Fitting a nanobody to a glycerol uptake antiterminator

A protein surface that mixes oily side chains with charged ones poses an awkward problem. A binder gains by hiding the oily groups from water, but pays for any polar group it buries without a partner. Our site, on the glycerol uptake operon antiterminator regulatory protein from Bacillota, is such a mixture, with phenylalanines and leucines lying beside aspartates, lysine and arginine.

The target sequence is: MATDFFPNHVTIPSVRDLRHFQIALQSDAPVILLSDVHIGNLKSLTQKCHEAKKKVIVHVDLIGGLNKDQMGIKLLKDLFQVDGLISPSAKIVNRAKNVGLIGIHRFFLLDSRSLENGLKGLEMSDLDAIEILPGPFAKQFVNQFRAVKNVPILAGGFIDSAEVVHELFAAGINGVTTSKRELWNIRDNKIR

The starting binder, a 126-residue nanobody (VHH), is: QVQLVETGGGLVQPGGSLRLSCTASGFSVGKSTMNWVRQAPGKGLEWLSGINLIDNGIYYADSVKGRFTISRDNAKNTLYLQMNSLQPDDTAVYFCAKFEVVYDDSEDFGGMRMYWGQGTQVTVSS

The predicted pose of the binder on its target:
């Protein structure tokens, strides 16, 4: 269930540098996002995350050596055993859902066209969560997106302070993805 | 045709102020998320500030928060950056930027494109 994946007010470590992988495993987050992986190491990294009781999400477009066609996405599920993926492509998110992966649709909200297309795409898509970029702007769109589909909303990109994270949580954002290690243990302990 | 022209740079002493302008043509500044970025000598691009297409949502990088102020005038189709308390580390070429999602033939995500101008030089030295 996407709700079980994204407990309210979670900061998701986005591991872009594998030297920081152990720090991410030691974080309180129930989910880790892997961005610096390839087909040679992804299974081992996923197993380590699962041993630490973490779910694994991948930026599918950043996996070295993987085609993103139907077979490649099926391999993410069956061979590499990841729990889900993030993609800005509706086609890739749909492939993920078809094989039983958690599908997170990333929206770049940069102008009127990208906003209109994002809302239309959300209405027509089967997905488990969305991620809005630029992250600091996500709060401006929560009501519009949630009116179309009631799914968890994540924010990512350009989030570099605890103050922004707390503002996003207060605005109804369910979680934040960030590669900034000092933000990996931020929780809103007032909401239980 | 999308064009962005930055102006207002110059030489300023530490602690000084400058106001940069970015005049746009070929699109509406008020209907786009607009950004200021800079490139210091020998360094990569650094994102500084952005202003949302809706309700003037504004954000700043930690390095400039409290010193820089982004704004826009939709009637003049112009973006501004007010820079106060300038220091030598602020020396750079400053660009305004617009990002655009590129769609493929199936109207799915096909990439992103960045538009920026020639830039305007800001030099902070005693």
């Amino acid at each position: 269930m996407a709700t079980d994946f994204f407990p309210n007010h979670v900061t998701i470590p986005s591991v872009r540098d594998l030297r920081h992988f152990q720090i991410a495993l030691q974080s309180d987050a129930p989910v880790i996002l892997l961005s610096d992986v390839h087909i040679g190491n992804l299974k081992s990294l996923t197993q380590k995350c699962h041993e630490a009781k973490k779910k694994v999400i991948v930026h599918v477009d950043l996996i070295g050596g993987l085609n993103k066609d139907q077979m490649g996405i099926k391999l993410l599920k069956d061979l590499f055993q990841v729990d889900g993926l993030i993609s800005p492509s509706a086609k890739i998110v749909n492939r993920a859902k078809n094989v039983g992966l958690i599908g997170i649709h990333r929206f770049f909200l940069l102008d009127s066209r990208s906003l209109e297309n994002g809302l239309k795409g959300l209405e027509m898509s089967d997905l488990d969560a969305i991620e809005i970029l630029p992250g600091p702007f996500a709060k401006q769109f929560v009501n519009q997106f949630r009116a179309v589909k009631n799914v968890p909303i994540l924010a990512g990109g350009f989030i570099d302070s605890a103050e922004v994270v707390h503002e996003l949580f207060a605005a109804g954002i369910n979680g934040v993805t960030t590669s900034k290690r000092e933000l990996w243990n931020i929780r809103d302990n007032k909401i239980r | 045709q999308v064009q962005l022209v930055e102006t207002g740079g110059g030489l300023v002493q530490p602690g000084g102020s400058l106001r940069l302008s970015c005049t746009a043509s070929g699109f509406s500044v008020g209907k786009s998320t607009m950004n200021w970025v800079r490139q210091a000598p020998g360094k990569g691009l650094e994102w500084l500030s952005g202003i949302n297409l809706i309700d003037n949502g504004i954000y700043y990088a930690d390095s400039v928060k409290g010193r820089f102020t982004i704004s826009r005038d939709n009637a003049k189709n112009t973006l501004y950056l007010q820079m106060n308390s300038l220091q030598p580390d602020d020396t750079a070429v400053y660009f305004c930027a617009k990002f655009e999602v590129v769609y493929d033939d199936s109207e799915d995500f096909g990439g992103m494109r960045m538009y920026w101008g020639q830039g305007t030089q800001v030099t902070v030295s005693s």

Every structure and outcome here is computed, and none has been measured. Each mutant is compared with its parent, the best design so far, and all mutations are in the binder. Numbering is sequential along each chain and follows no antibody scheme.

Binder Phe109, in the CDR3 loop, rests against target Pro88 and Phe108. Is the F109L mutant predicted to be a stronger or weaker binder than the parent?

Result: Far weaker, with no reliable bound structure. Leucine may fill the ring's space poorly in this version of the loop.

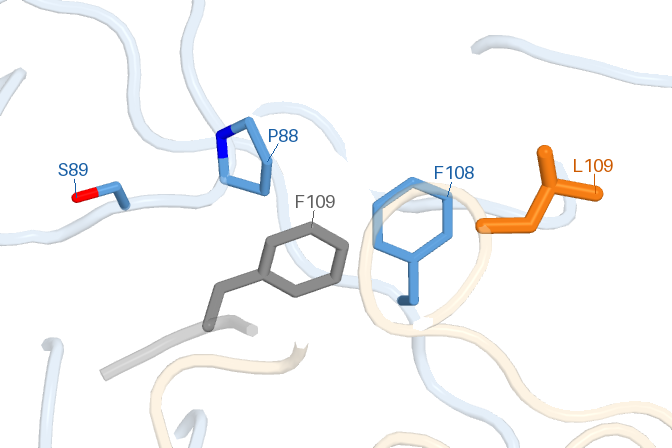
F109L laid onto the parent's pose near target Pro88, Ser89 and Phe108, with the old side chain gray, the new one orange and target residues blue. Each close-up shows one of several predicted models, with close polar atoms joined by dashes; a bond that most other predictions lack is treated as absent in the text.

T33W+F109Y adds a hydroxyl to that ring and enlarges CDR1's Thr33, which touches target Leu110 and Phe137 and shares a backbone hydrogen bond with the leucine. Does the pair qualify as an improvement?

Result: It doesn't; predicted binding drops sharply, and no convincing complex forms. Tryptophan may be too bulky here, though either mutation could be responsible.

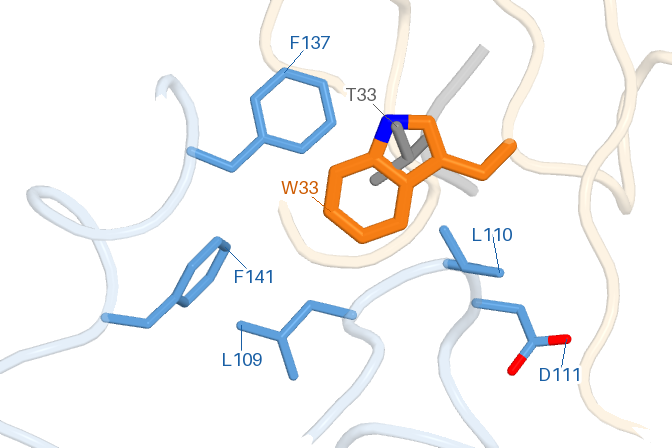
T33W among target Leu109, Leu110, Phe137 and Phe141.

Asn52, in the binder's CDR2, lies against target Phe137 and Phe141. Does N52H retain, exceed or fall short of the parent's predicted binding?

Result: It falls short. Histidine hydrogen-bonds to the backbone of target Leu109 and touches Pro134 and Phe137, but binder Thr33 loses target Phe137 and binder Phe99 loses target Leu110. Accommodating the ring seems to cost more than its new bond returns.

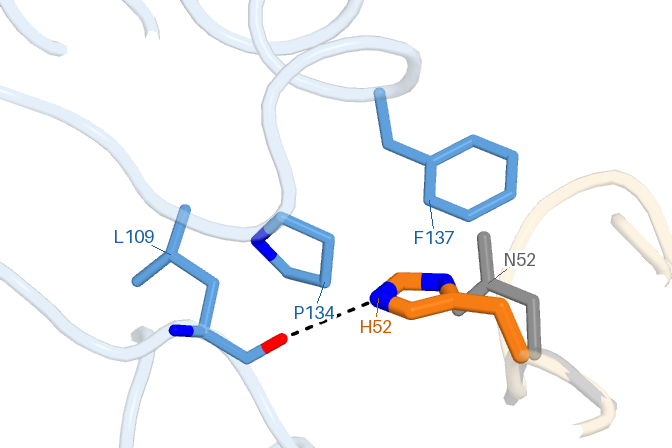
N52H near target Leu109, Pro134 and Phe137, with the parent laid onto the new pose.

D104M+F109L replaces CDR3's Asp104, which only grazes target Lys91, along with the ring beside target Pro88 and Phe108. What does it do to the modelled complex?

Result: It weakens it greatly, leaving no dependable pose. F109L did that alone, so we learn only that methionine does not rescue it.

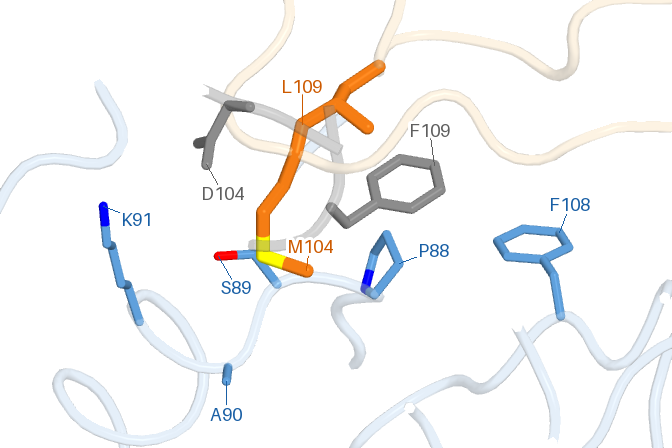
D104M+F109L laid onto the parent's pose near target Pro88, Lys91 and Phe108.

CDR2's Tyr59 spans target Pro136, Phe137 and Phe158. Does Y59M reduce the binder's predicted hold?

Result: Yes, severely, and the binder can no longer be placed with confidence. A flexible methionine is probably a poor substitute for a flat aromatic face among these rings.

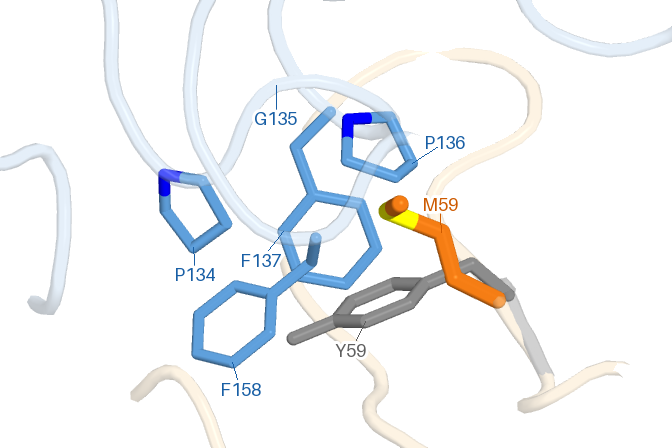
Y59M laid onto the parent's pose near target Pro136, Phe137 and Phe158.

Gly110 and Gly111, in CDR3, make no lasting contact with the target. Is G110Q+G111T an upgrade?

Result: Yes, a large predicted upgrade, and it becomes the parent. Binder Gln110 settles against target Phe108, which Thr111 just brushes. The pose shifts: framework Trp47 gains target Pro136 and Phe137, binder Tyr59 gives up target Pro136 and Phe158, and binder Thr33 now bonds to the backbone of target Leu110 through its side chain. Replacing glycines may steady the loop while adding contact surface, but neither mutation can be credited alone.

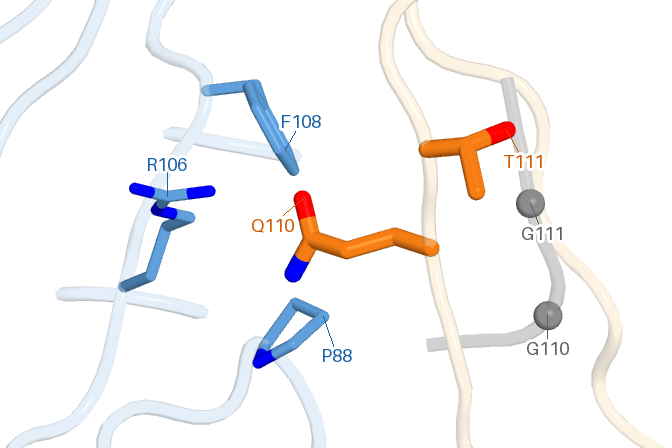
G110Q+G111T beside target Pro88, Arg106 and Phe108.

T33R+G50E places charges at binder Thr33, against target Leu110 and Phe137, and at CDR2's Gly50, just within reach of that phenylalanine. Is predicted binding stronger or weaker?

Result: Much weaker, with no credible bound arrangement. Long, charged side chains are likely hard to bury against this oily patch.

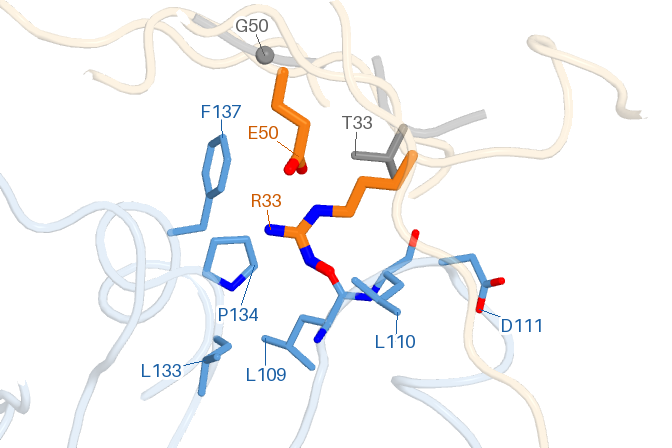
T33R+G50E near target Leu110, Pro134 and Phe137.

In CDR2, Leu53 leans on target Asp111, while Asp55 skims target Gln140 and Phe141. Does L53A+D55G earn a place in the design?

Result: It doesn't; computed binding falls steeply and the pose becomes uncertain. Lost leucine contact, a floppier loop or both could be the cause.

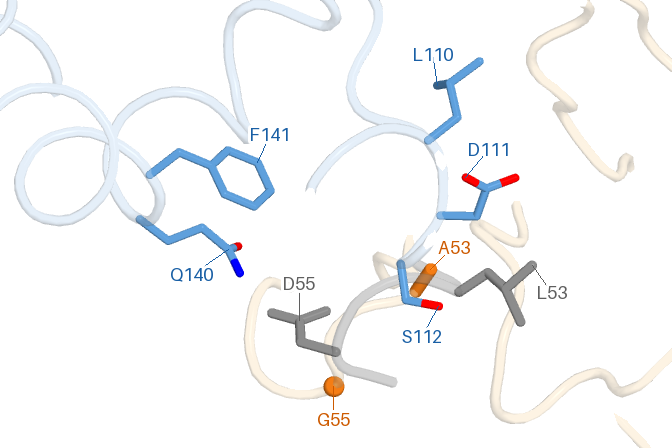
L53A+D55G near target Asp111, Gln140 and Phe141.

In the current parent, binder Phe109 sits against target Asp61 and Pro88. Does F109S match, exceed or fall short of the parent's predicted binding?

Result: It exceeds it and is carried forward. Serine contacts target Ser89, the backbones of binder Ser106 and Glu107 gain hydrogen bonds to target Lys91 and Ser89 respectively, and binder Tyr103 comes to rest on target Asp111. A small polar residue may let the loop lie closer. Leucine fared badly here, but in the earlier loop; with binder Gln110 now covering target Phe108, the ring may have become dispensable.

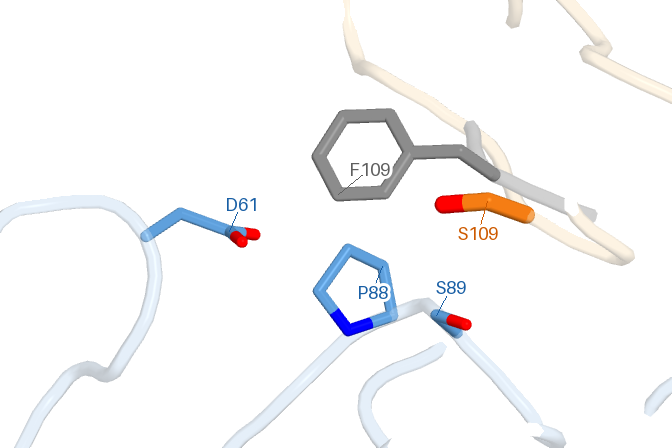
F109S beside target Asp61, Pro88 and Ser89.

CDR3's Tyr103 lies along target Asp111, Arg113 and Ser114, hydrogen-bonding to the aspartate and the serine's backbone. Binder Glu100 hardly reaches target Leu110. What does E100Y+Y103D do to the modelled complex?

Result: It weakens it greatly. Binder Tyr100 remains marginal, Asp103 finds no steady partner, and the pose shifts, costing binder Thr33 its packing against target Leu110 despite new backbone bonds nearby. Losing the ring at 103 and putting an acid near target Asp111 are plausible causes, though the pair isolates neither.

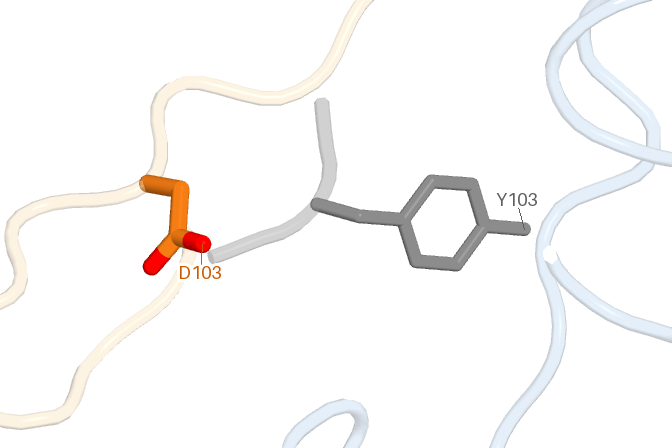
Y103D, with the parent laid onto the new pose and no target residue close enough to draw.

Phe99, in CDR3, nestles among target Leu110, Pro134 and Phe158. Does F99P loosen the predicted hold?

Result: Yes, drastically, and no trustworthy pose remains. Proline removes the aromatic ring and restricts the backbone, either of which could upset this hydrophobic cluster.

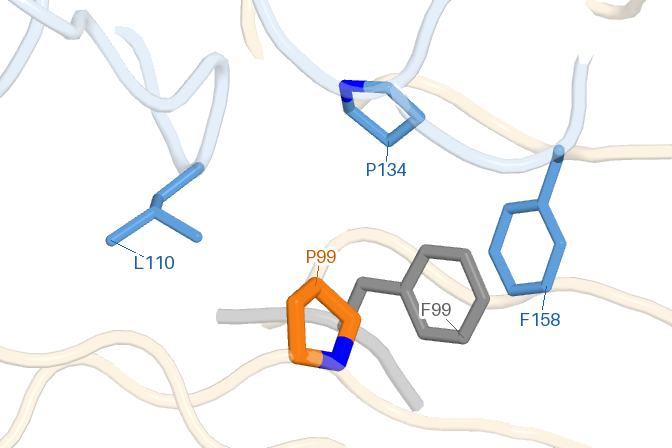
F99P among target Leu110, Pro134 and Phe158.

Y103N changes only the binder tyrosine that lies along target Asp111, Arg113 and Ser114. Is it an upgrade?

Result: No, a large predicted downgrade, without a settled complex. Asparagine is neutral and can hydrogen-bond, so the tyrosine's reach and broad face appear to matter quite apart from charge.

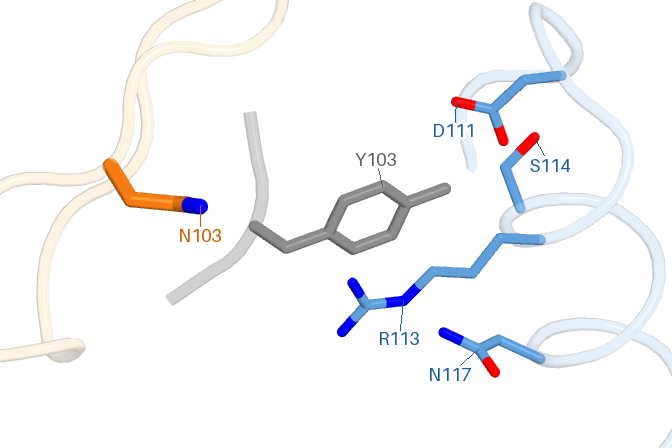
Y103N laid onto the parent's pose near target Asp111, Arg113 and Ser114.

CDR3's Asp108 touches target Lys91 and bonds backbone to backbone with target Ala90, while binder Ser109 meets target Ser89. Is D108G+S109Q expected to bind more strongly or more weakly?

Result: More weakly. Both new residues only skim the surface, and binder Gln110 loses its hydrogen bond to the backbone of target Phe108. Glycine's flexibility or glutamine's length may spoil the loop's close fit.

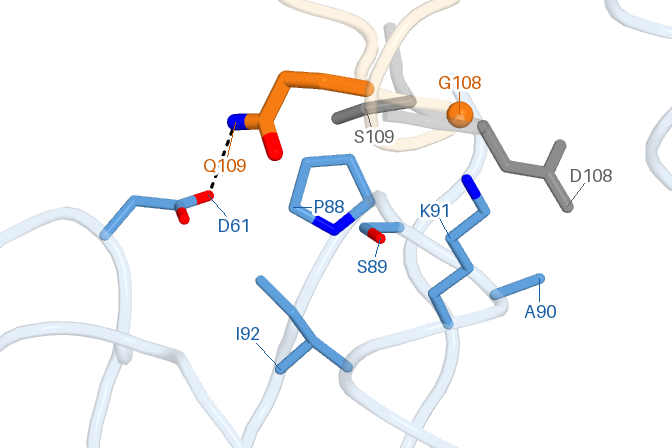
D108G+S109Q near target Pro88, Ser89, Ala90 and Lys91.

CDR2's Ile54 is surrounded by target Leu109, Leu110, Asp111, Leu115 and Phe141. Does I54F qualify as an improvement?

Result: It doesn't; predicted binding goes far down. The ring keeps most of those neighbours, but binder Thr33 loses its packing with target Leu110, and binder Trp47 leaves target Pro136 and Phe137. The extra bulk probably levers these contacts apart, and a new salt bridge from binder Asp105 to target Lys120 does not compensate.

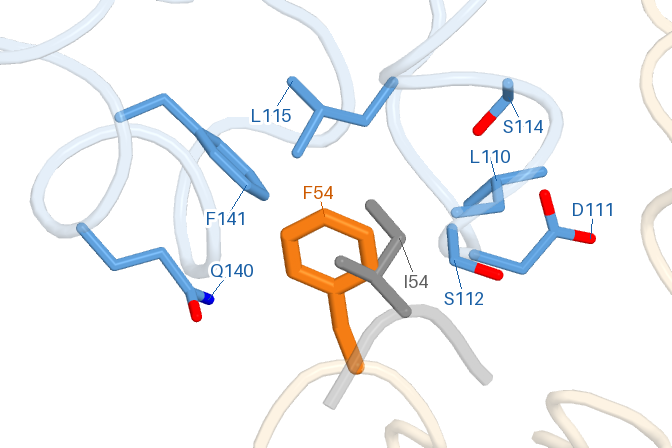
I54F among target Leu110, Asp111, Leu115 and Phe141.

CDR1's Lys31 has no regular partner, whereas CDR3's Met112 lies across target Phe108 and Leu110. Does K31R+M112Q retain, exceed or fall short of the parent's computed binding?

Result: It falls far short, with no well-defined pose. A polar amide against oily side chains is the likelier culprit, although the mutations are not tested separately.

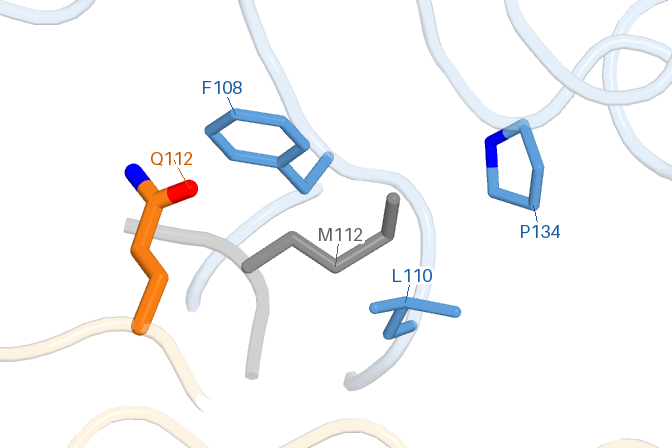
M112Q laid onto the parent's pose near target Phe108, Leu110 and Pro134.

Met114, also in CDR3, touches target Phe158. What does M114I do to the modelled complex?

Result: It strengthens it, and this mutant becomes the parent. Isoleucine touches the same ring, while binder Val101 loses contact with target Phe108. The contacts do not explain the gain.

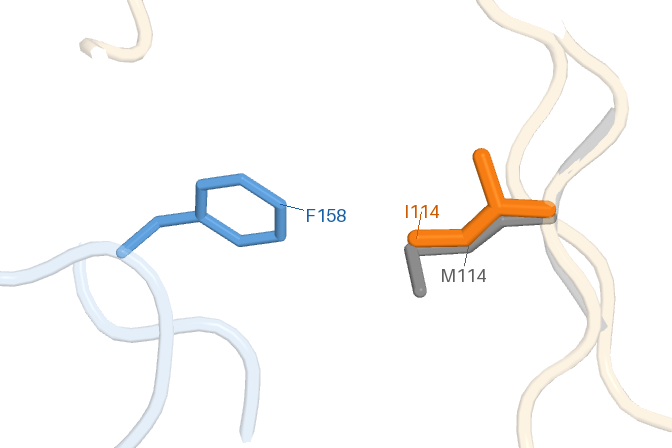
M114I beside target Phe158.

T33Y+Y103S enlarges the binder threonine against target Leu110 and Phe137 and shrinks the tyrosine along target Asp111, Arg113 and Ser114. Does it reduce the predicted hold?

Result: Yes, by a wide margin, and no clear binding mode emerges. This echoes earlier mutants with more bulk at 33 or no ring at 103, and either change might suffice.

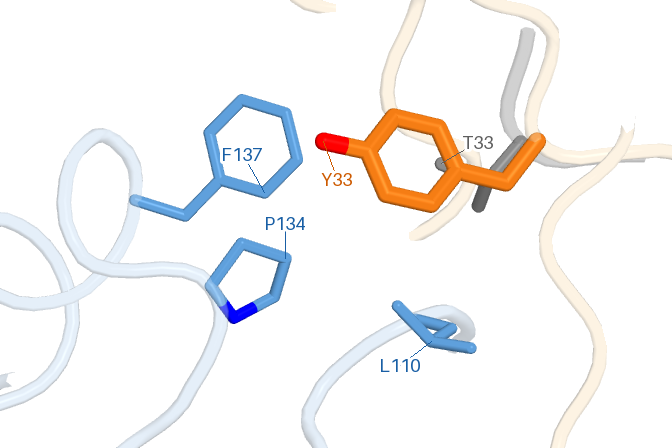
T33Y near target Leu110, Pro134 and Phe137.

CDR3's Ser106 hydrogen-bonds to target Lys91 through its own backbone. Is S106D an upgrade?

Result: No, more of a sidegrade in the prediction, so the parent stays. The bond persists, and binder Val101 regains target Phe108. A contact made through the backbone plausibly depends little on the side chain.

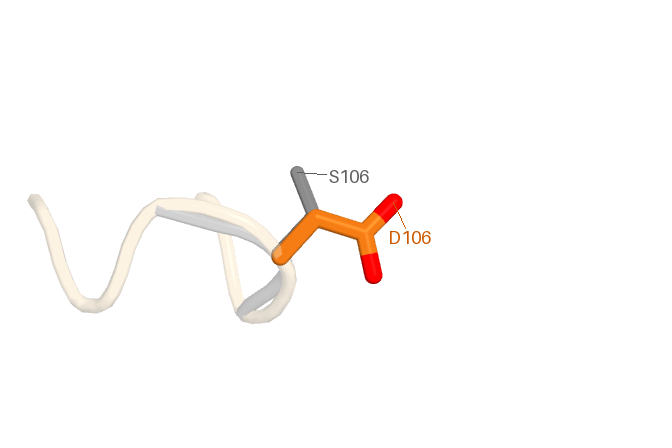
S106D, with no target residue close enough to draw.

The best design overall is F109S+G110Q+G111T+M114I, which has a confidently modelled interface and is predicted to bind far better than the start. Its sequence is: QVQLVETGGGLVQPGGSLRLSCTASGFSVGKSTMNWVRQAPGKGLEWLSGINLIDNGIYYADSVKGRFTISRDNAKNTLYLQMNSLQPDDTAVYFCAKFEVVYDDSEDSQTMRIYWGQGTQVTVSS

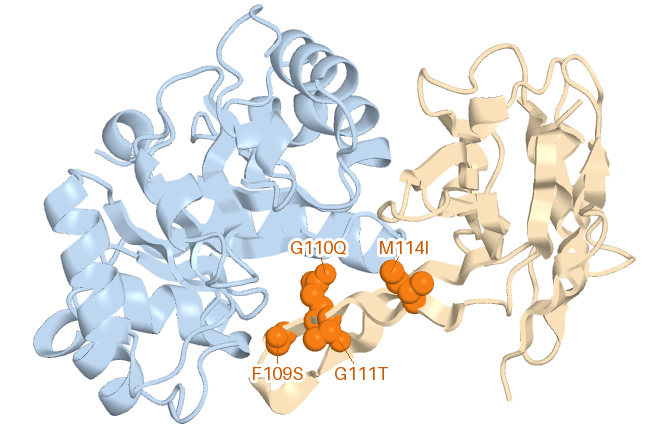
The whole final complex, with the target pale blue, the binder pale orange and the side chains that differ from the start as orange spheres.

The predictions favor a binder that covers the target's oily patch of Phe108, Leu110, Phe137, Phe141 and Phe158 with closely fitted side chains. On the binder, single mutants support aromatic rings at 59 and 99, isoleucine over phenylalanine at 54, isoleucine over methionine at 114, and asparagine over histidine at 52. A small threonine at 33 and a hydrophobic methionine at 112 also look valuable, though that evidence comes from paired mutations, and the case for binder Trp47 rests on contacts alone.

Around the patch, the predictions favor binder Tyr103 reaching target Asp111 and Ser114, and a CDR3 that hydrogen-bonds through its backbone along target Ser89 to Lys91. That loop does best with glutamine and threonine at 110 and 111 and, in their company, a small serine at 109. The changes to avoid are those expected to crowd binder positions 33 or 54, strip the rings from 59, 99 or 103, or bury unpartnered polar groups against the oily patch.